Side-chain replacements in a nanobody designed against a bacterial ribosomal subunit interface protein

The target, a bacterial ribosomal subunit interface protein, has the sequence: MIIQFNTGDVTFFEEDQQYFEKRLQGITKYLGKHAGDEDSVRIEVKLSKDKHHSGDKFHGKLYMTSPHGGKFMAEADNEDIKGLADKLKKSLREQVIKFNETH

The starting nanobody, numbered sequentially rather than by an antibody scheme, is: DVQLVESGGGLVQPGGSLRLSCAASGFTFSNYFMGWFRQAPGKEREFIGSIVPEGDFTNYAVSEKGRFTISRDNSKNTLYLQMNSLRPEDTAVYYCAADQTKEPSEQWDYWGQGTLVTVSS

In silico complex, binder last:
Amino acid sequence: MIIQFNTGDVTFFEEDQQYFEKRLQGITKYLGKHAGDEDSVRIEVKLSKDKHHSGDKFHGKLYMTSPHGGKFMAEADNEDIKGLADKLKKSLREQVIKFNETH
Amino acid sequence: DVQLVESGGGLVQPGGSLRLSCAASGFTFSNYFMGWFRQAPGKEREFIGSIVPEGDFTNYAVSEKGRFTISRDNSKNTLYLQMNSLRPEDTAVYYCAADQTKEPSEQWDYWGQGTLVTVSS
């Protein structure tokens, strides 16, 4: 599994990256046969600052793609990066469950 | 009405290059995953790769091994496939496809009619 971070204007420390990678680790086990090779599942995490919204400080968008044309998207807002990672993981897991129900 | 129209196919010599285009209309292009597929005679349709709505993240089938590059121009509602180092085995009808990001899926909602690429000396 390969994870790419597009952090924009967000200050993103190595500890934040390690937290994201740890939280997203293992999502491929929920894909089962749809995961293919270890490097065939790719994730992009895009971060931005929320300057004009409800008090949440960060916005995150996550795309996951699989080797047979599978497509997954999750979005979340949170006041800190680690909480954002937790919300995105939860949403991605829900997307994988929904995917498994139709595949 | 959604339309996807591929162009740029044709006859090319082995080792050559082609750039395919897919003109899209009838939907908000920037909200859709775009993908390229191909189908050789007598074979199943094969996934080539996909690109996220924003255009900054791509995924390729392992078999392509870096010969193909997918890009999109959201200001022109156009998807591209740059194919290099073409081989006779790349001879196929090439299709663009579009799918909205609302649901996780391996299925694609919209398809073009295809453009023929023939790689032969």
């Amino acid at each position: 599994m390969i994870i790419q971070f597009n952090t924009g204007d967000v200050t993103f420390f190595e500890e934040d990256q390690q937290y994201f990678e740890k939280r997203l680790q293992g999502i491929t086990k929920y894909l089962g046969k749809h995961a293919g090779d270890e490097d065939s599942v790719r994730i992009e995490v895009k971060l931005s600052k929320d300057k004009h919204h409800s008090g949440d400080k960060f916005h995150g968008k996550l795309y996951m793609t699989s080797p047979h044309g599978g497509k997954f998207m999750a979005e979340a807002d949170n006041e800190d990066i680690k909480g954002l990672a937790d919300k995105l993981k939860k949403s991605l897991r829900e997307q994988v469950i929904k995917f498994n129900e139709t595949h | 009405d959604v339309q996807l129209v591929e162009s740029g196919g044709g006859l090319v010599q082995p080792g050559g290059s082609l750039r395919l285009s897919c003109a899209a209309s009838g939907f908000t292009f920037s909200n859709y995953f775009m993908g390229w597929f191909r189908q050789a005679p007598g074979k199943e349709r094969e996934f080539i790769g996909s690109i996220v709505p924003e255009g900054d993240f791509t995924n390729y089938a392992v078999s392509e091994k870096g010969r193909f590059t997918i890009s999109r121009d959201n200001s022109k509602n156009t998807l591209y496939l740059q194919m290099n180092s073409l081989r006779p085995e790349d001879t196929a009808v090439y299709y663009c496809a579009a799918d909205q990001t609302k649901e996780p899926s391996e299925q694609w909602d919209y398809w073009g009619q295809g453009t023929l690429v023939t790689v032969s000396s």

All structures and binding outcomes described here are computed, not measured.

(1) Replacing the binder's Phe57 with Trp, in CDR2, ranks far worse than the starting design, which serves as the reference until a variant outranks it. Phe57 lies against target Gln4, Arg42, Ile43 and Glu44. No reliable complex is predicted with Trp, whose larger ring may not fit there.

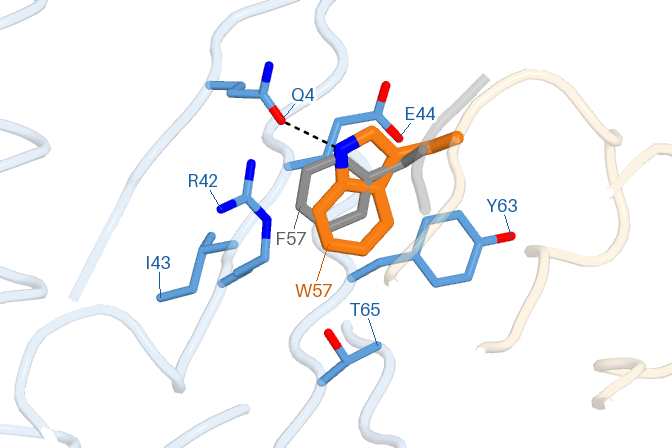
Phe57 to Trp near target Gln4, Arg42, Ile43 and Glu44, with the old side chain gray, the new one orange and target residues blue. Here and below, any dashes link polar atoms that lie close in one sampled model; the description keeps to bonds found in a majority of the models.

(2) Glu54 to Phe, in CDR2, is predicted to be harmless but no improvement, and is not kept. Glu54 forms a salt bridge with target Lys61 and a hydrogen bond with Tyr63. Phe instead rests against both, along with target Glu44 and Lys46, while binder Asp56 loses its salt bridge to Lys46 and its unfavorable closeness to Glu44. These gains and losses appear to cancel.

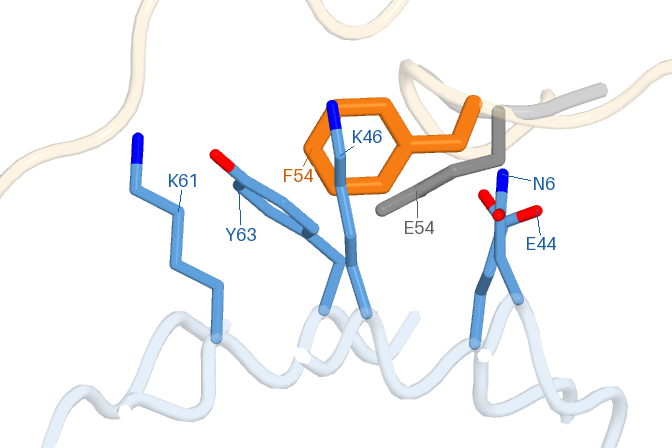
Glu54 to Phe near target Glu44, Lys46, Lys61 and Tyr63, with the old binder laid onto the new pose.

(3) With Ser105 to Asn, in CDR3, the design comes out behind in the prediction. Ser105 hydrogen-bonds to target Lys71 through its backbone. The variant cannot be placed with confidence; the longer side chain may disturb that close approach of the main chains.

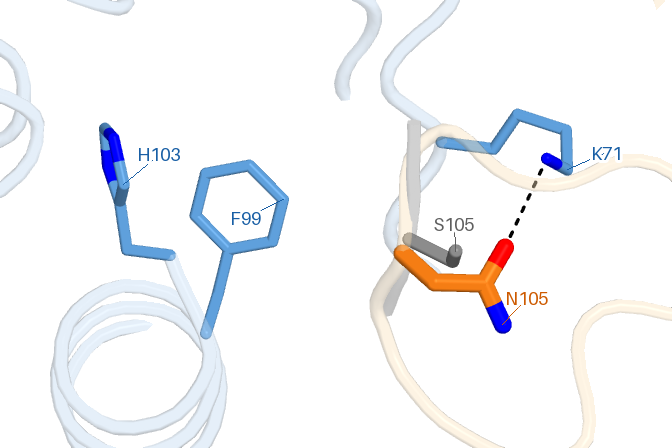
Ser105 to Asn beside target Lys71, Phe99 and His103.

(4) Phe33 to Leu, in CDR1, is predicted to impair binding severely. The Phe ring touches target Tyr63 and Lys71, whereas Leu yields no dependable model. Hydrophobic character alone seems insufficient at this position.

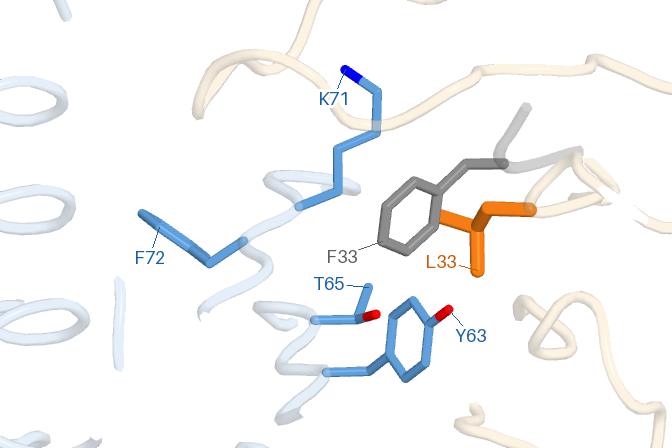
Phe33 to Leu with target Tyr63, Thr65, Lys71 and Phe72.

(5) Glu106 to His, in CDR3, ranks about level with the reference, which stays unchanged. His keeps contact with target His68, Gly70 and Phe99 and adds Gly69. This packing may offset the loss of hydrogen bonds from Glu106 to target His34 and from binder Trp108 to the Gly69 backbone.

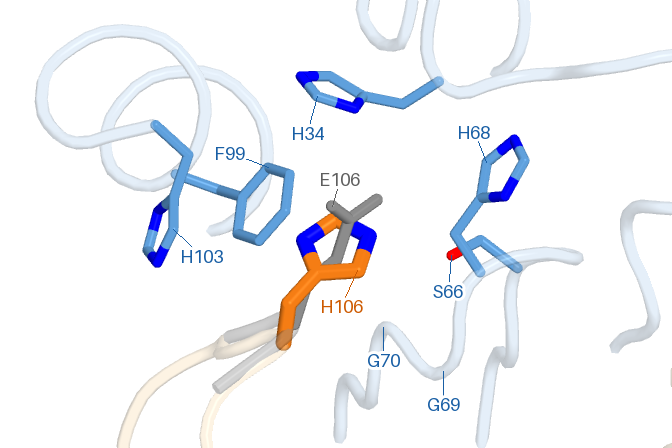
Glu106 to His among target His34, His68, Gly69, Gly70 and Phe99.

(6) The CDR2 replacement Glu54 to Ser ranks far worse, and its binding mode is uncertain. Ser is probably too short either to reproduce the bonds of Glu with target Lys61 and Tyr63 or to cover that surface as Phe does.

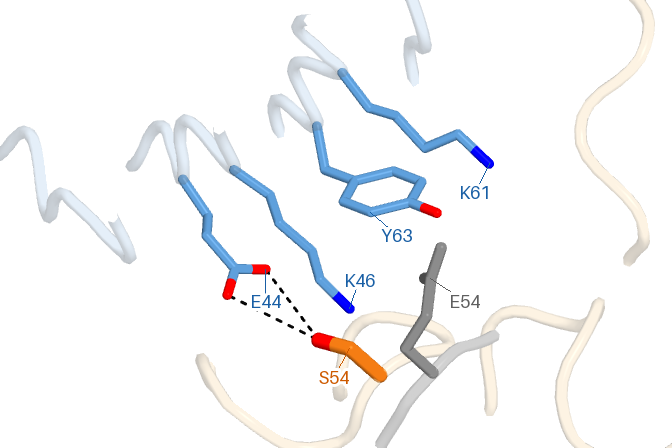
Glu54 to Ser facing target Glu44, Lys46, Lys61 and Tyr63.

(7) Asn59 to Phe, in CDR2, comes out far behind in the prediction. Asn59 touches target Arg42 and hydrogen-bonds to Thr65 and the Ser66 backbone. A Phe side chain cannot make such bonds, which may be why no convincing complex emerges.

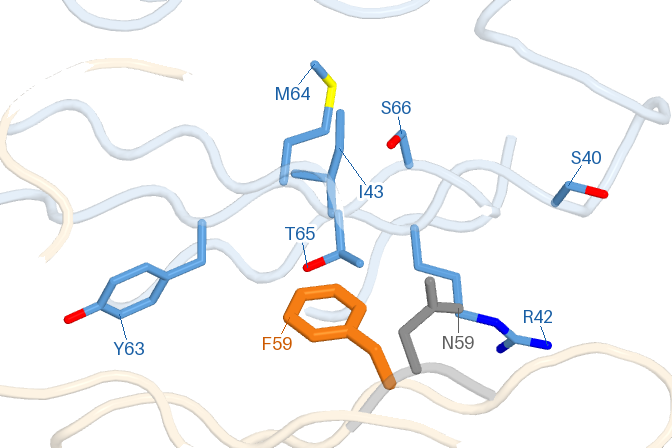
Asn59 to Phe near target Ser40, Arg42, Thr65 and Ser66.

(8) Changing Ser105 to Thr in CDR3 leaves the ranking essentially unchanged, and Ser is retained. Thr preserves the backbone hydrogen bonds with target Lys71 and adds a bond to His103, without evident benefit. Set beside the Asn result, this suggests that the site suits a small hydroxyl-bearing residue.

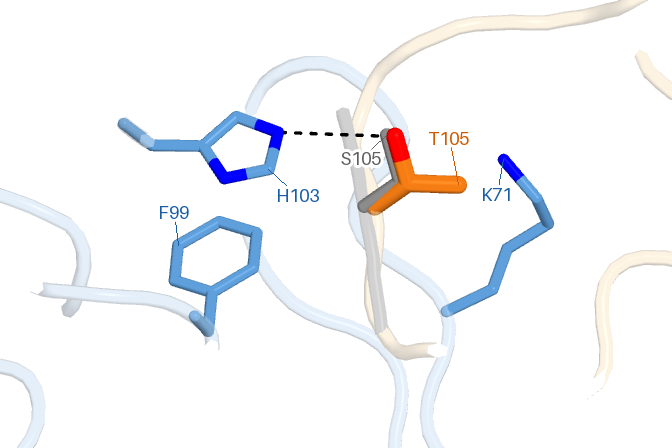
Ser105 to Thr beside target Lys71, Phe99 and His103.

(9) Pro53 to His, in CDR2, is predicted to be very harmful. Pro53 sits against target Tyr63, and the variant has no trustworthy pose to compare. Proline may matter both for its compact ring and for restraining the loop's backbone.

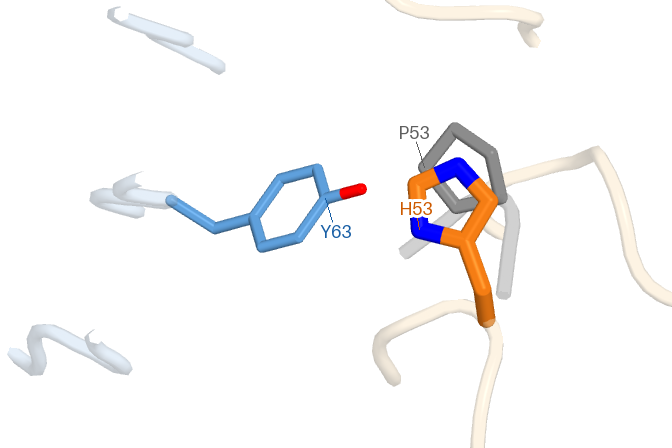
Pro53 to His next to target Tyr63.

(10) Asn59 to Tyr, in CDR2, ranks better and becomes the reference. The hydrogen bonds to target Thr65 and Ser66 disappear, as does that from binder Thr58 to target Arg42. In exchange, Tyr bonds to the backbone of target Ser40 and lies across Ser40, Arg42, Thr65 and Pro67. Since Phe fares so poorly here, the hydroxyl probably makes the ring acceptable on this polar surface.

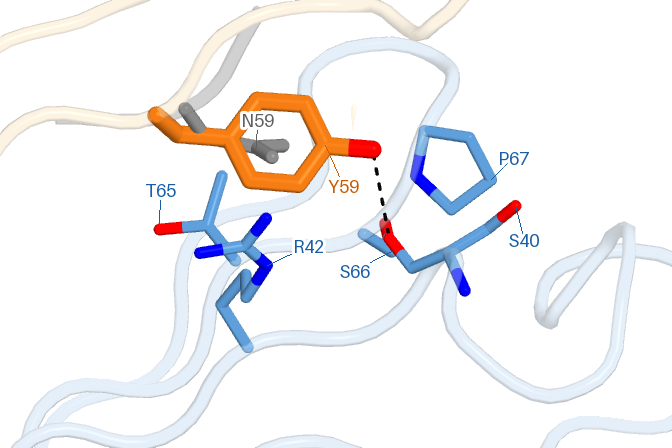
Asn59 to Tyr with target Ser40, Arg42, Thr65, Ser66 and Pro67.

(11) Phe57 to Ile, in CDR2, falls far behind the new reference in the prediction. The variant's contacts cannot be assigned reliably, but a branched aliphatic group is plausibly a poor substitute for a flat ring lying along the target strand from Arg42 to Glu44.

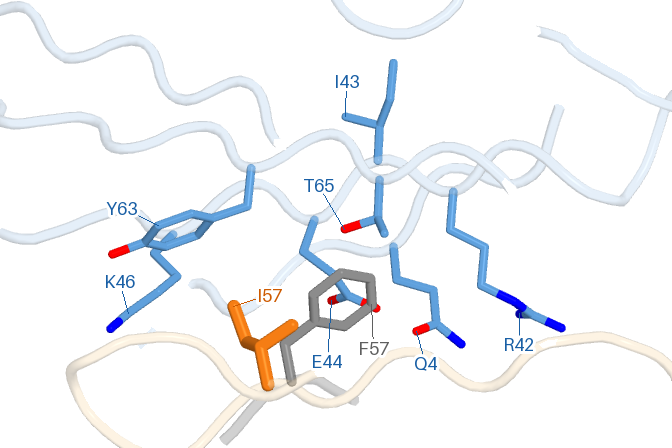
Phe57 to Ile near target Gln4, Arg42, Ile43 and Glu44.

(12) Trp108 to Asp, in CDR3, is predicted to impair binding greatly. Trp108 hydrogen-bonds to the backbone of target Gly69 and leans on Lys71. Asp gives no well-defined complex, suggesting that a negative charge near this lysine cannot replace the indole's broad surface and hydrogen-bond donor.

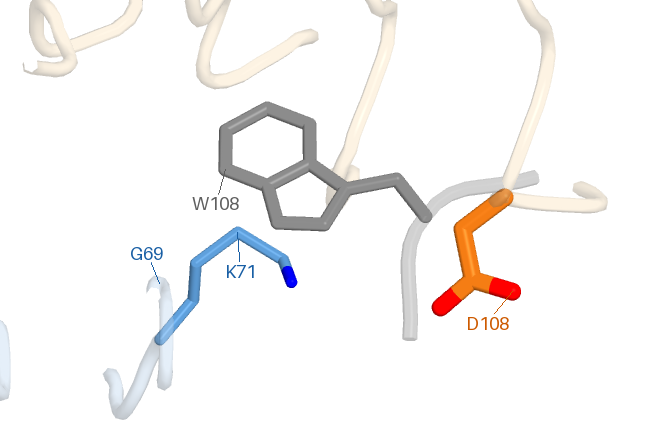
Trp108 to Asp near target Gly69 and Lys71, with the variant laid onto the earlier design's pose.

(13) With Phe57 to Tyr, in CDR2, the design ranks far worse and cannot be confidently positioned. Only a hydroxyl is added to the ring facing target Arg42 and Glu44. Taken with Trp and Ile, this step implies a site closely matched to the size and shape of Phe.

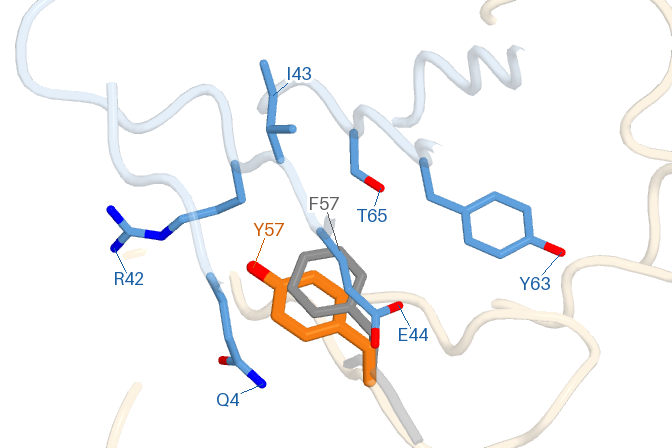
Phe57 to Tyr facing target Gln4, Arg42, Ile43 and Glu44.

(14) Pro104 to Leu, in CDR3, is predicted to improve binding and is carried forward. Pro touches target Phe72, Gln95 and Phe99. Leu keeps these neighbors, reaches Met64, Lys71 and Val96, and makes a backbone hydrogen bond to Gln95. It likely fills the largely hydrophobic space between the target's sheet and helix more completely, and unlike proline it has a backbone NH to offer.

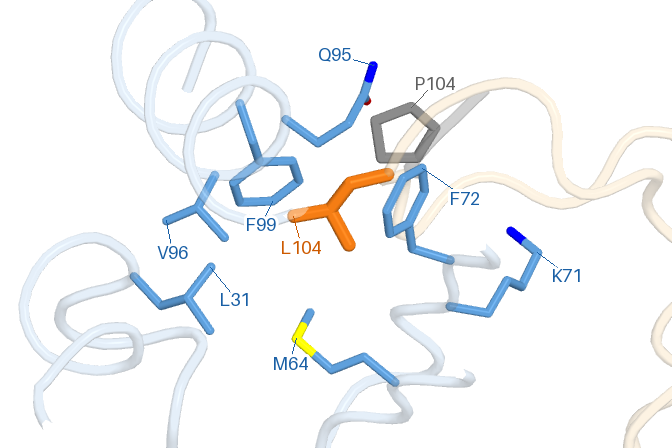
Pro104 to Leu among target Met64, Phe72, Gln95, Val96 and Phe99.

(15) Thr101 to Ser, in CDR3, makes no appreciable difference to the prediction, so the reference keeps Thr. Thr touches target Met73, while Ser touches Lys71 and forms a main-chain hydrogen bond with Met73. The methyl group of Thr appears dispensable.

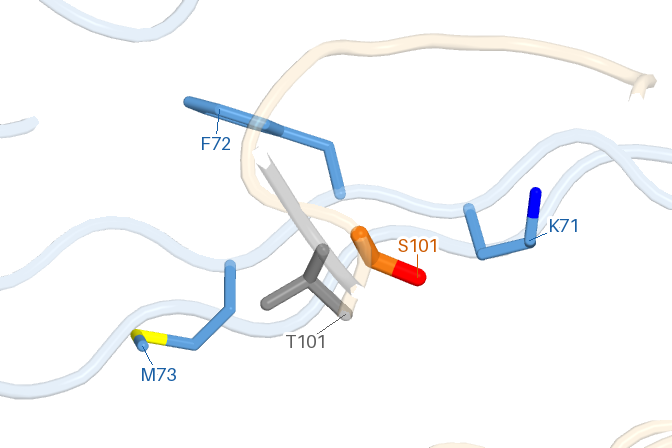
Thr101 to Ser alongside target Lys71, Phe72 and Met73.

(16) Phe33 to Gln, in CDR1, comes out ahead in the prediction and enters the reference. Gln keeps the contact with target Lys71 but gives up Tyr63. Elsewhere, binder Phe47 meets target Thr65, binder Thr101 gains a main-chain bond with target Met73, and binder Phe57 leaves target Arg42. A small shift across the interface may be responsible, but the local contacts do not explain why Gln is favored when Leu, tested in the starting design, is not.

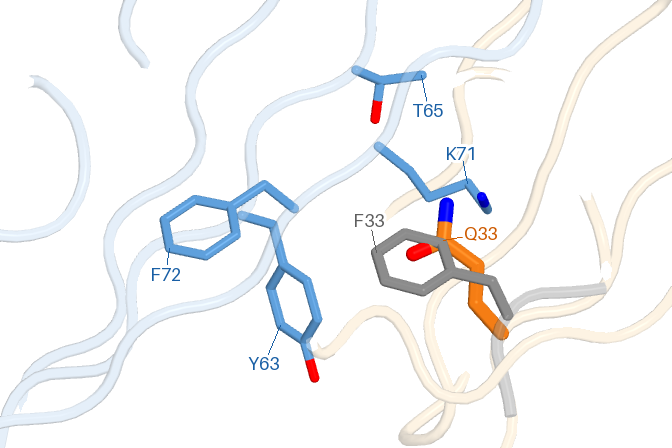
Phe33 to Gln with target Tyr63, Thr65, Lys71 and Phe72.

(17) Returning Tyr59 to Asn in CDR2 ranks far worse, so Tyr stays. Asn recovers its hydrogen bonds to target Thr65 and Ser66 but lacks the bond to Ser40 and the contact with Pro67. Binder Phe47 and Thr101 also lose packing, and binder Asp56 comes near the like-charged target Glu44. Tyr may therefore help to seat the wider interface.

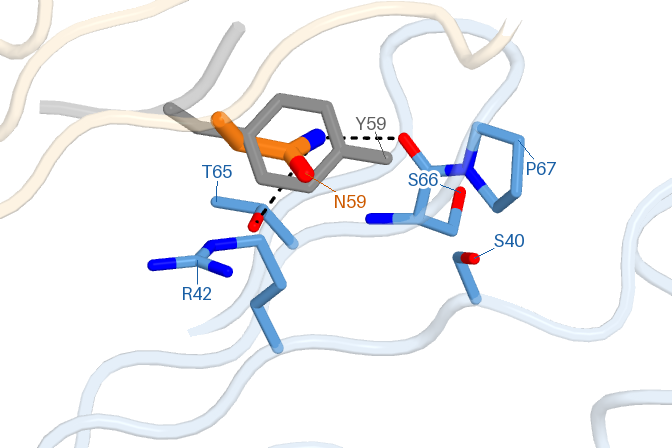
Tyr59 to Asn near target Ser40, Arg42, Thr65, Ser66 and Pro67.

(18) Glu106 to Lys, in CDR3, is predicted to be harmful and is not adopted. Glu hydrogen-bonds to target His34 and contacts Gly69, Gly70 and Phe99, whereas Lys retains only Phe99. Because His is tolerated without that bond, the lost packing or the positive charge is the likelier cause.

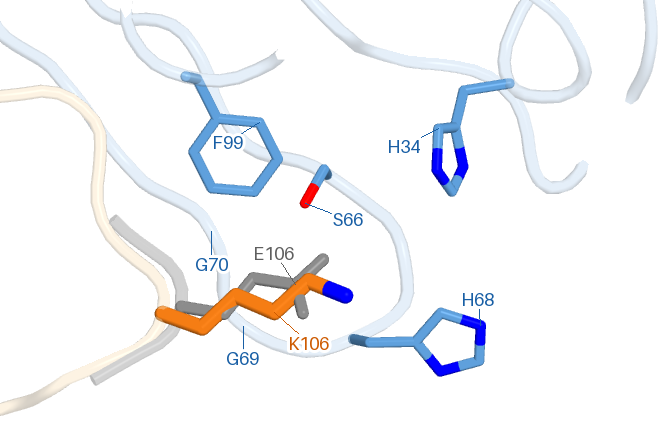
Glu106 to Lys among target His34, Gly69, Gly70 and Phe99.

The best design overall combines Asn59 to Tyr, Pro104 to Leu and Phe33 to Gln. It ranks far better than the start, and its interface is predicted with moderate confidence.

Its sequence is: DVQLVESGGGLVQPGGSLRLSCAASGFTFSNYQMGWFRQAPGKEREFIGSIVPEGDFTYYAVSEKGRFTISRDNSKNTLYLQMNSLRPEDTAVYYCAADQTKELSEQWDYWGQGTLVTVSS

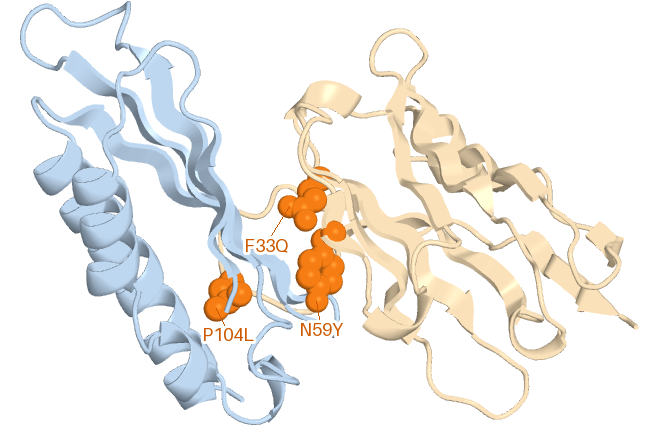
The whole final complex, with the target pale blue, the binder pale orange and the side chains that differ from the start as orange spheres.

Against this target, the predictions favor an interface carried mainly by CDR2 and CDR3. In CDR2, which covers the target's sheet, they prefer Pro53 against target Tyr63, Phe at position 57, and Tyr59, which combines ring packing with a hydrogen bond to the target backbone. Binder position 54 accepts Glu or Phe, both long enough to reach target Lys61 and Tyr63.

In CDR3, they favor hydrophobic Leu104 between the target's sheet and helix, Ser or Thr at 101 and 105, where the backbone pairs with a target strand, Glu or His at 106, and Trp108 beside target Gly69 and Lys71. In CDR1, Gln33 is preferred next to the same lysine, for reasons that remain unclear.

The predictions disfavor Leu at binder position 33, His at 53, Ser at 54, Trp, Ile or Tyr at 57, Phe or Asn at 59, Asn at 105, Lys at 106 and Asp at 108. Chemical similarity is an unreliable guide here, since the same ring hydroxyl is favored at 59 and strongly disfavored at 57.